Nanobody substitutions against peptidyl-tRNA hydrolase

The target is a eukaryotic peptidyl-tRNA hydrolase, an enzyme that frees tRNA from unfinished peptides. The site is an exposed strand, together with the loop that follows it and the neighbouring helices.

Target sequence: MQENTIVQYILINKEILDKKWPLGSIIAQACHACIAVIAENIDDQIVKEYISAEKINNMHKIILKVDDSNELKKLSSVLDKESLKYKIWIEYPENVLSAVAIKPYYKDTVKDYFKKYQLLRKL

Starting nanobody sequence: QLQLVESGGGLVQAGGSLRLSCTASGSSDLMGWFRQGPGKEREFVAVIYVRFGATYYVDSVKGRFTISRDNAKNTLYLQMNSLKSEDTAVYYCAAFNTSGYYKEYWGKGTRVTVSS

In silico complex, binder last:
């Protein structure tokens, strides 16, 4: 595997897992965030490559969990400091920061920011 | 810094109406109204997505309250009809940026008292 894979990181707020939201609703949060961050950054060259005809069948994602809204906001502060683009999804009417999606980046340039978070392996 | 200034609170009889206003010094992705009743936690009332106008309400105010925005005046409104004593609270205007540079901005609040 040659190592310039473009990846999109998505983090699910564990709050919606702990509240046992329906599975379809949990999946929708990730979908909302990931589509929104791509749409808001559609002119970015890495985003264009990620969704290009050549790469559309290789849109790699890493889906993690974050412990709560405070940890999600701490992550957002780190991303802001590093000038990394992201979208926080707030679900209404529940008013919950349900997910954050990071703009697609080359994995090796961003992976260290996410190493402390656990993979979302079961719901 | 985004500044939010609320106005329009006051004393009103049950069944009456009030309109709250909130003037913003800049733009954001979402704006909304929250309220805090006596001895209660602050709760969500209504939100509007600034760009395209989608709205959401807490169930207890659906059909009675309407959130709207005047783009030219950068002003958020909450039209409150058929007011009940349960609506008595301090109402806060809020704004959120959710795409990079995440921030929550809050006004100082305006008091609404609904008497029977």
């Amino acid at each position: 595997m040659q190592e310039n894979t473009i990846v999109q990181y998505i983090l699910i707020n564990k709050e919606i897992l702990d509240k046992k939201w329906p599975l379809g609703s949990i999946i929708a949060q990730a979908c909302h965030a990931c589509i929104a961050v791509i749409a808001e950054n559609i002119d970015d060259q890495i985003v264009k490559e990620y969704i290009s005809a050549e790469k559309i069948n290789n849109m790699h994602k890493i889906i993690l969990k974050v412990d709560d809204s405070n940890e999600l906001k701490k992550l957002s502060s780190v991303l802001d400091k590093e000038s990394l683009k992201y979208k926080i999804w707030i679900e209404y009417p529940e008013n919950v920061l349900s997910a954050v999606a990071i703009k697609p980046y080359y994995k090796d340039t961003v992976k260290d920011y996410f190493k402390k978070y656990q993979l979302l392996r079961k719901l | 810094q985004l500044q939010l200034v609320e106005s329009g609170g006051g004393l009103v009889q049950a069944g009456g109406s009030l309109r709250l206003s909130c003037t913003a010094s800049g733009s954001s992705d979402l704006m909304g109204w929250f309220r805090q009743g006596p001895g209660k936690e602050r709760e969500f009332v209504a939100v509007i997505y600034v760009r395209f106008g989608a709205t959401y309400y807490v169930d207890s105010v659906k059909g009675r309250f309407t959130i709207s925005r005047d783009n030219a005046k950068n002003t958020l409104y909450l039209q409150m009809n058929s007011l009940k004593s349960e609506d008595t609270a301090v109402y806060y205007c809020a704004a959120f940026n959710t795409s990079g540079y995440y921030k929550e901005y809050w006004g100082k609040g305006t008091r609404v008292t609904v008497s029977s």

Residues are numbered sequentially along each chain, without an antibody numbering scheme. At the start, binder residues 98 to 102 lie along the target strand around Tyr86 to Ile90, while the binder's framework meets target Tyr92, Pro93 and Asn95. All structures and binding effects here are computed, not measured. Each design is made from the running best, initially the starting nanobody, and compared with it.

1. What does Thr98Ser do to the starting nanobody? Predicted binding is weaker, so the start remains the running best. Serine keeps threonine's hydrogen bond to target Lys87 and its backbone pairing with Ile88, but rests against Ile88 instead of Ile90. Binder Gly100 and Tyr102 also lose contacts with target Tyr86. Threonine's methyl group may help seat the loop along the strand.

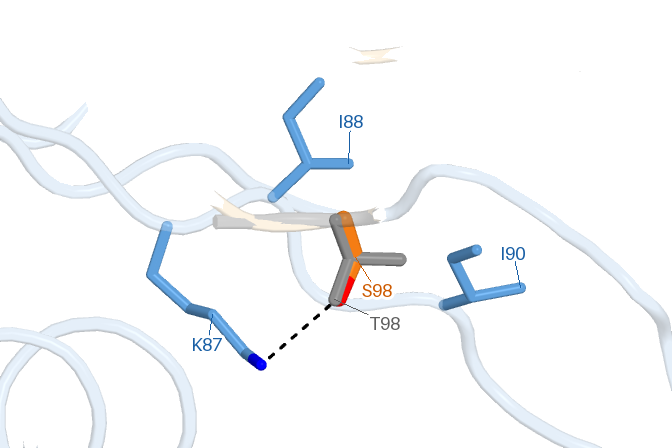
Thr98Ser is shown with the old side chain in gray, the new one in orange, and target Lys87, Ile88 and Ile90 in blue. Dashes in these pictures mark polar contacts in a single prediction; some don't hold up in repeat predictions, and the text doesn't count them.

2. How does a design with Tyr49Arg fare? It brings a large predicted gain and becomes the running best. Tyrosine only grazes target Ile90 and Tyr92, whereas arginine lies against Trp89 and hydrogen-bonds to the Ile90 backbone. Binder Leu30 also reaches target Ile90, though binder Tyr102 stops packing against target Tyr86. Arginine probably suits this spot because its long, flat-ended side chain can meet an aromatic ring while donating a hydrogen bond.

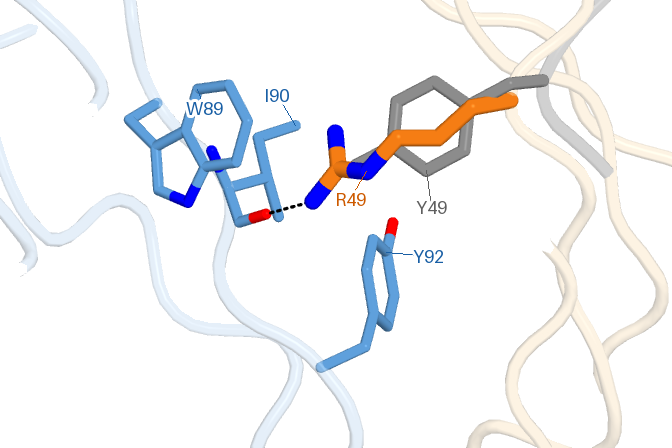
Tyr49Arg is shown with target Trp89, Ile90 and Tyr92.

3. What if Arg49Tyr is paired with Tyr56Phe? The predicted loss is large, and neither substitution is kept. Position 49 gives up target Trp89 and the Ile90 backbone, and binder Leu30 slips off Ile90. At position 56, phenylalanine sits against target Tyr92 as tyrosine does. The contacts point to the missing arginine, although Tyr56Phe is not tested alone.

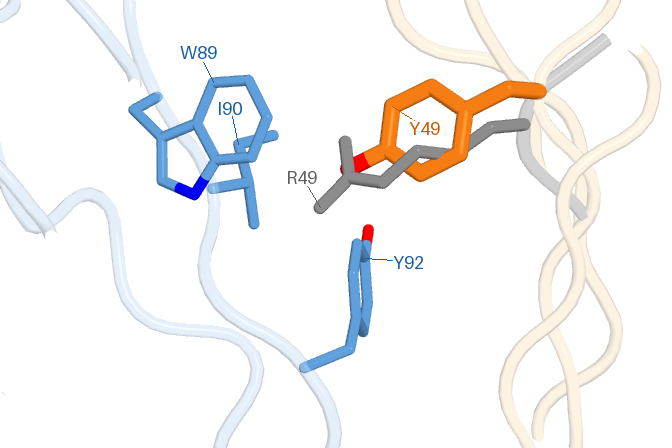
Arg49Tyr is shown with target Trp89, Ile90 and Tyr92.

4. What comes of combining Ser99Gln and Tyr101Lys? Predicted binding is much weaker, and the pair is dropped. Binder Ser99 hydrogen-bonds to both Glu40 and Lys87 of the target, while glutamine engages only Glu40. Lysine at 101 still touches target Asp80 but lacks tyrosine's backbone hydrogen bonds to Asp80 and Tyr86. This design cannot divide the cost between the substitutions.

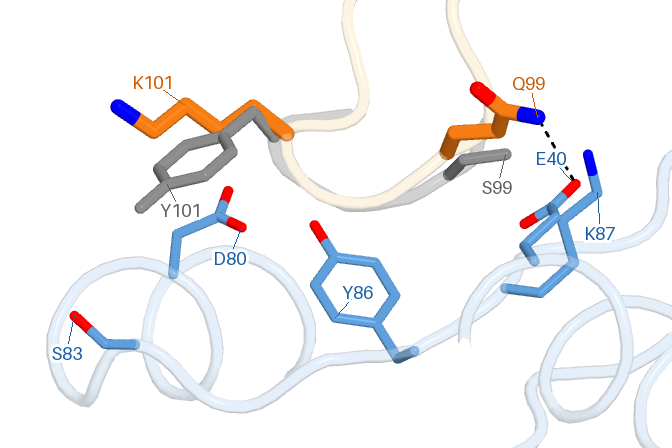
Ser99Gln and Tyr101Lys appear with target Glu40, Asp80, Tyr86 and Lys87.

5. What is the effect of Tyr102Arg? A large predicted loss follows, so tyrosine stays. Its ring lies among target Lys73, Ile88 and Leu97, and the residue has a backbone hydrogen bond with Tyr86. With arginine, no reliable bound arrangement emerges. A positive charge plausibly fits poorly on a greasy patch beside a lysine.

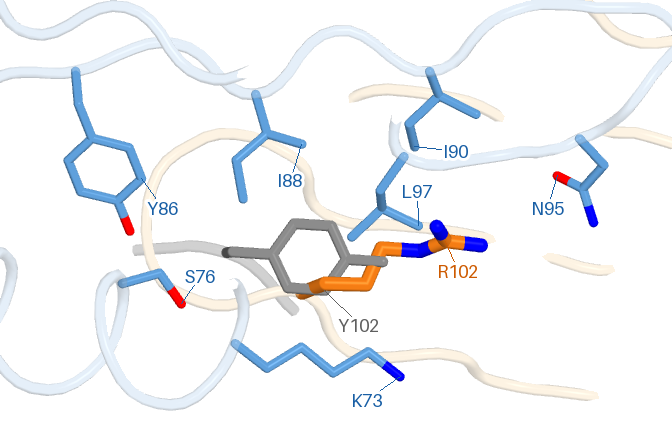
Tyr102Arg appears with target Lys73, Tyr86, Ile88 and Leu97.

6. How does Tyr101Ile compare with the running best? It is predicted to bind much more weakly and is set aside. Tyrosine leans on target Asp80 and makes backbone hydrogen bonds with Asp80 and Tyr86, but the isoleucine design cannot be placed with confidence. Branching next to the backbone might disturb the loop, though there are no dependable contacts to confirm this.

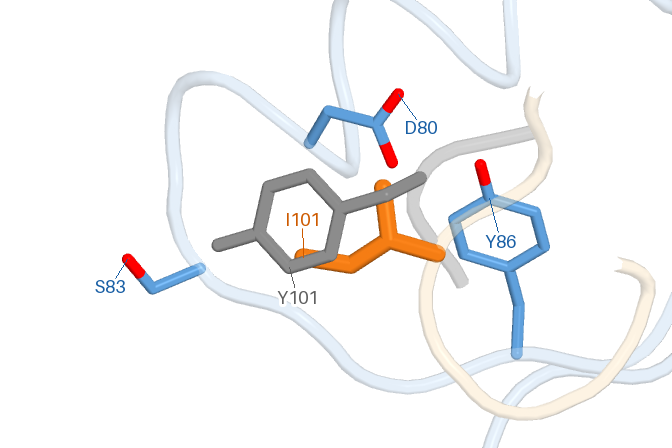
Tyr101Ile is drawn with target Asp80, Ser83 and Tyr86.

7. What happens with Tyr102Leu? The result is a large predicted loss, leaving the running best unchanged. Tyrosine's fit against target Lys73, Ile88 and Leu97 gives way to an uncertain placement. Since leucine is uncharged, charge alone cannot explain this position's sensitivity, and the breadth of an aromatic ring may matter.

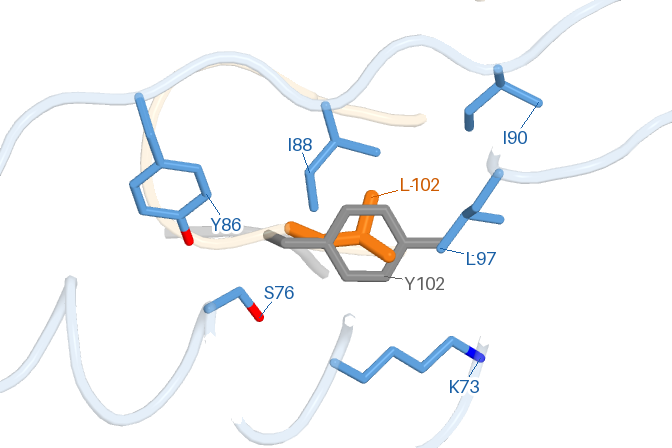
Tyr102Leu is drawn with target Lys73, Tyr86, Ile88 and Leu97.

8. What do Thr98Ser and Gly100Glu do together? They make predicted binding much weaker and are discarded. Serine keeps the hydrogen bonds of position 98 but trades packing against target Lys87 and Ile90 for Ile88. Glutamate forms a salt bridge with target Lys85, while glycine's backbone pairing with Tyr86 disappears. Thr98Ser is unfavorable alone in design 1, so glutamate's share is unclear, but its salt bridge does not rescue the pair.

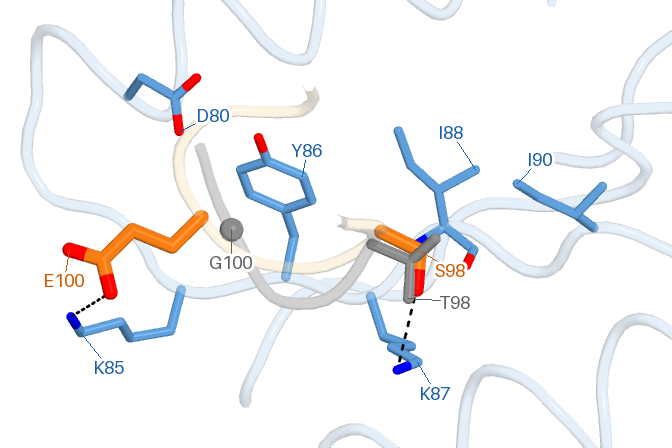
Thr98Ser and Gly100Glu are shown with target Lys85, Tyr86, Lys87, Ile88 and Ile90.

9. Where does Leu30Glu lead? It leads to a predicted gain and joins Arg49 in the running best. Leucine makes nonpolar contact with target Ile90 and Tyr92. Glutamate leaves Ile90 but stays against Tyr92 and hydrogen-bonds to it, and binder Arg49 now touches that ring too. The benefit likely comes from giving the tyrosine a polar partner.

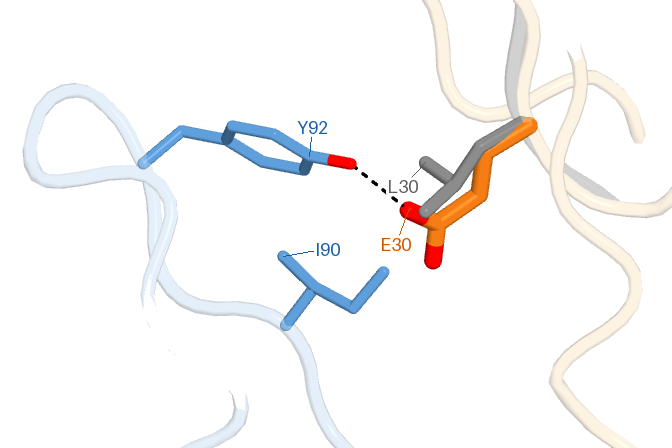
Leu30Glu is shown beside target Ile90 and Tyr92.

10. How does a design carrying Arg51Phe and Tyr102Phe do? Predicted binding is stronger, and both enter the running best. Arginine at 51 hardly reaches target Glu40, whereas phenylalanine covers Ala39 and Glu40, and binder Phe52 settles onto Ala36 and Ala39 of the same helix. Binder Glu30 gains a salt bridge to target Lys87. Position 102 keeps its packing but, like binder Gly100, loses its backbone hydrogen bond with target Tyr86, and binder Glu104 loses its salt bridge to target Lys73. Covering the helix is a plausible source of the gain, but neither substitution is isolated.

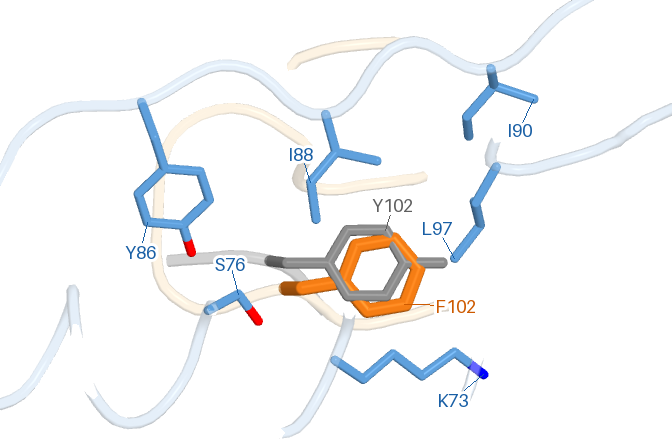
Tyr102Phe is shown with target Lys73, Tyr86, Ile88 and Leu97.

11. What does Ser99Glu bring? It brings a large predicted loss, so serine is retained. Serine hydrogen-bonds to target Glu40 and Lys87. Glutamate forms a salt bridge with Lys87 but puts its negative charge close to Glu40. Repulsion, perhaps along with the extra bulk, seems to outweigh both that bridge and new contacts from binder Gly100 and Tyr101.

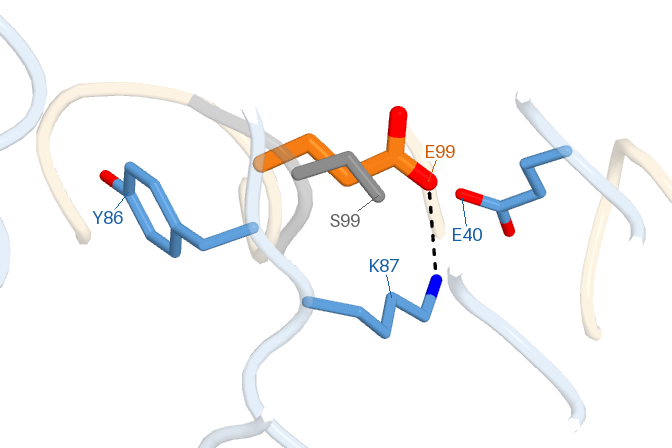
Ser99Glu appears with target Glu40, Tyr86 and Lys87.

12. How about Gly100Ser? Predicted binding is essentially unchanged, and the running best keeps glycine. Both residues merely brush target Asp80 and Tyr86. With the backbone pairing at this position already gone, a small side chain appears to have little to disturb or add.

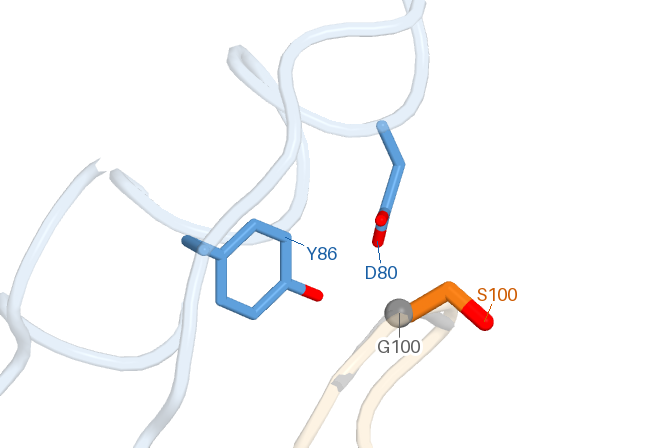
Gly100Ser appears beside target Asp80 and Tyr86.

13. What follows from Glu104Gln? There is no clear predicted gain or loss, and glutamate stays. It has no stable target contact in the running best, and glutamine only skims target Ile90, Asn95 and Leu97. Binder Phe96 picks up contact with target Tyr92, to no evident benefit. The charge at 104 seems dispensable here.

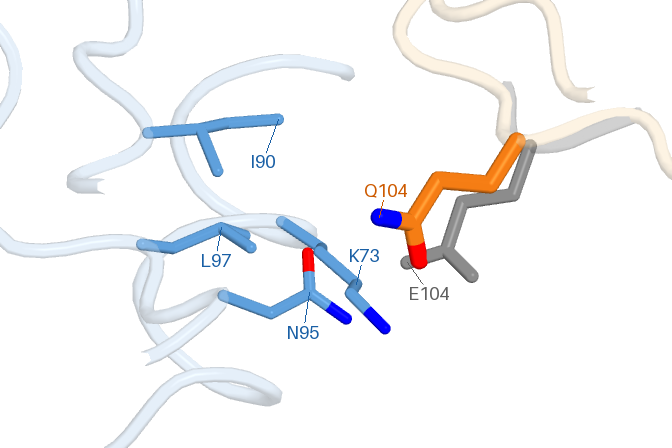
Glu104Gln is drawn with target Lys73, Ile90, Asn95 and Leu97.

14. How does the nanobody respond to Arg49Trp? Its predicted binding becomes much weaker, so arginine remains. Tryptophan spreads across target Ala36, Glu40, Lys87 and Trp89 and hydrogen-bonds to Glu40, but lacks arginine's contact with Tyr92 and its bond to the Ile90 backbone. Binder Phe51 and Phe52 also lose part of their hold on the helix, suggesting that the bulky ring competes with them for space.

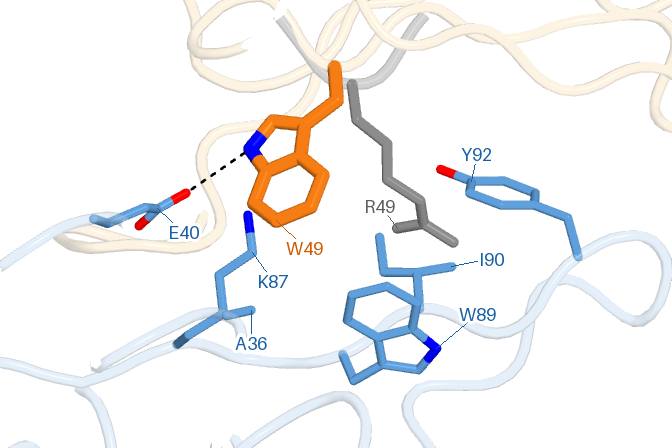
Arg49Trp is drawn with target Ala36, Glu40, Lys87, Trp89 and Ile90.

15. What does Tyr101Lys do by itself? Predicted binding stays about level, and tyrosine is kept. Lysine preserves the backbone hydrogen bonds with target Asp80 and Tyr86. It gives up packing against Asp80, while binder Glu30 loses its salt bridge and binder Phe52 leaves target Glu40. The backbone thus appears to matter more than the ring at 101. This casts suspicion on Ser99Gln in design 4, although the surrounding sequence differs.

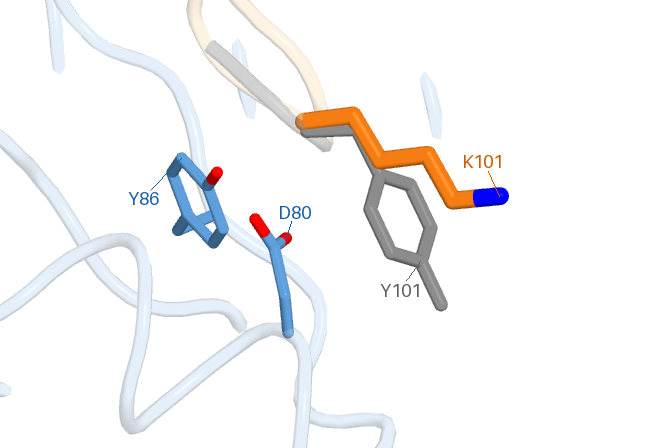
Tyr101Lys is shown beside target Asp80 and Tyr86.

16. What results from Glu30Ile with Phe51Arg? The design shows a predicted loss and is not carried forward. Isoleucine rests on target Ile90 and Tyr92 but cannot supply glutamate's bonds to Lys87 and Tyr92. Arginine scarcely meets target Glu40, and binder Phe52 comes off target Ala36 and Ala39. The binder's earlier bonds to target Tyr86 and Lys73 return without making up the difference. Either substitution, or both, could be responsible.

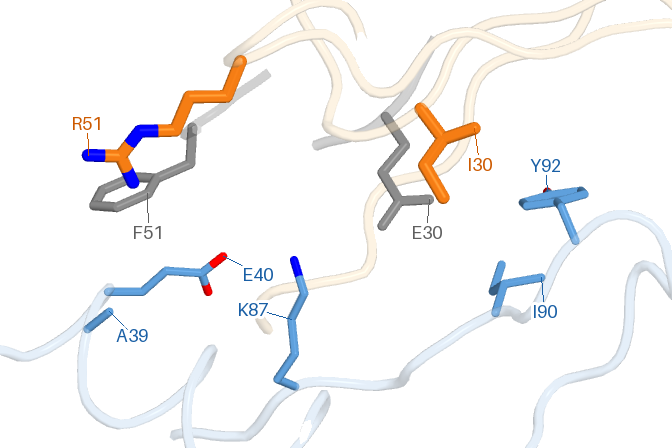
Glu30Ile and Phe51Arg are shown with target Ala39, Glu40, Lys87, Ile90 and Tyr92.

17. How does Arg49Tyr fare alone? Predicted binding is weaker, and the running best stands. Tyrosine does reach target Trp89 here, but arginine's contact with Tyr92 and its hydrogen bond to the Ile90 backbone are gone. Neither aromatic residue tried at 49 makes that bond, which suggests it is central to arginine's advantage.

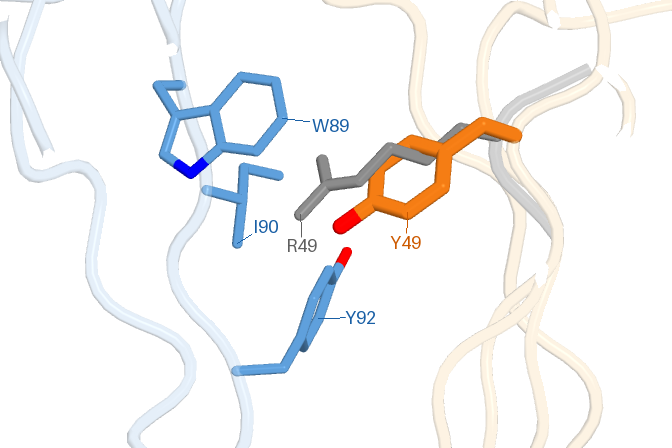
Arg49Tyr appears with target Trp89, Ile90 and Tyr92.

18. What is the outcome of Phe52Ile? It is a predicted loss, so phenylalanine stays. The ring spans target Ala36, Ala39 and Glu40, while isoleucine finds no lasting contact. Binder Phe51 also leaves the helix and binder Glu30 loses its salt bridge, although bonds to target Tyr86 and Lys73 reappear. The adjacent phenylalanines seem to support each other.

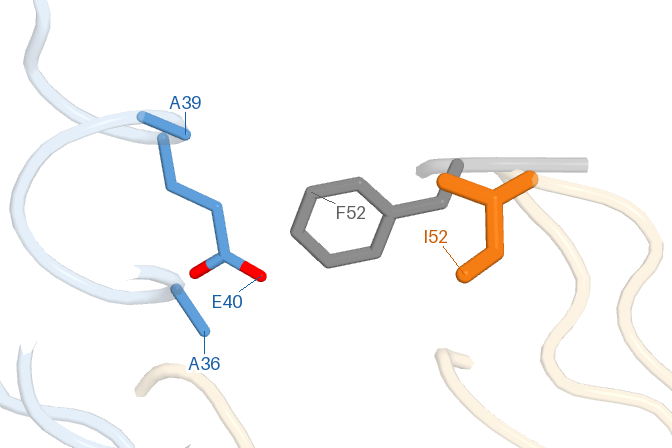
Phe52Ile appears with target Ala36, Ala39 and Glu40.

19. What does Phe102Ile do? Predicted binding is much weaker, and the substitution is rejected. Isoleucine keeps contact with target Ile88 but meets Ser76 and Tyr86 in place of Lys73 and Leu97. Binder Ser99 loses its hydrogen bonds to target Glu40 and Lys87, and binder Glu30 loses its salt bridge. A ring at 102 may therefore help position the rest of the interface.

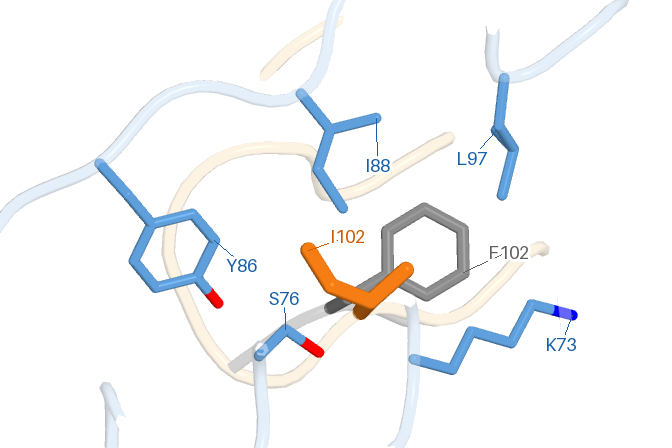
Phe102Ile is drawn with target Lys73, Ser76, Tyr86, Ile88 and Leu97.

The best overall is design 10, which carries Leu30Glu, Tyr49Arg, Arg51Phe and Tyr102Phe. Its predicted binding is much stronger than that of the start, and its interface is modelled with confidence.

Final nanobody sequence: QLQLVESGGGLVQAGGSLRLSCTASGSSDEMGWFRQGPGKEREFVAVIRVFFGATYYVDSVKGRFTISRDNAKNTLYLQMNSLKSEDTAVYYCAAFNTSGYFKEYWGKGTRVTVSS

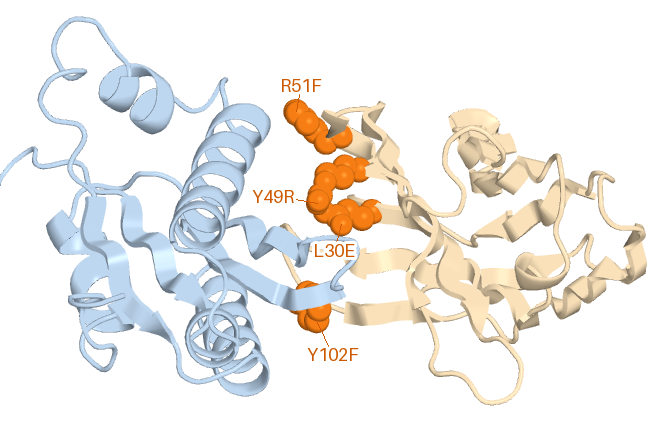
The whole final complex has the target in pale blue and the binder in pale orange, with side chains that differ from the start as orange spheres.

The predictions favor a binder that follows the target's exposed strand closely. At binder position 98, they prefer threonine, which pairs with the backbone of target Ile88 and touches Ile90. At 99, they prefer a small, neutral serine that bonds to both Glu40 and Lys87 of the target. Position 101 seems to act through its backbone and accepts tyrosine or lysine, while 102 calls for an aromatic ring against target Lys73, Ile88 and Leu97.

Around this core, they favor arginine at 49 for target Trp89 and the Ile90 backbone, glutamate at 30 for target Tyr92 and Lys87, and phenylalanines at 51 and 52 over the target helix from Ala36 to Glu40. Serine at 100 and glutamine at 104 make little difference.

The predictions argue against serine at 98, a negative charge at 99, tyrosine or tryptophan at 49, isoleucine at 52 or 101, and arginine, leucine or isoleucine at 102. An added salt bridge or a larger side chain is not expected to help when it displaces the contacts that hold the binder along the strand and helix.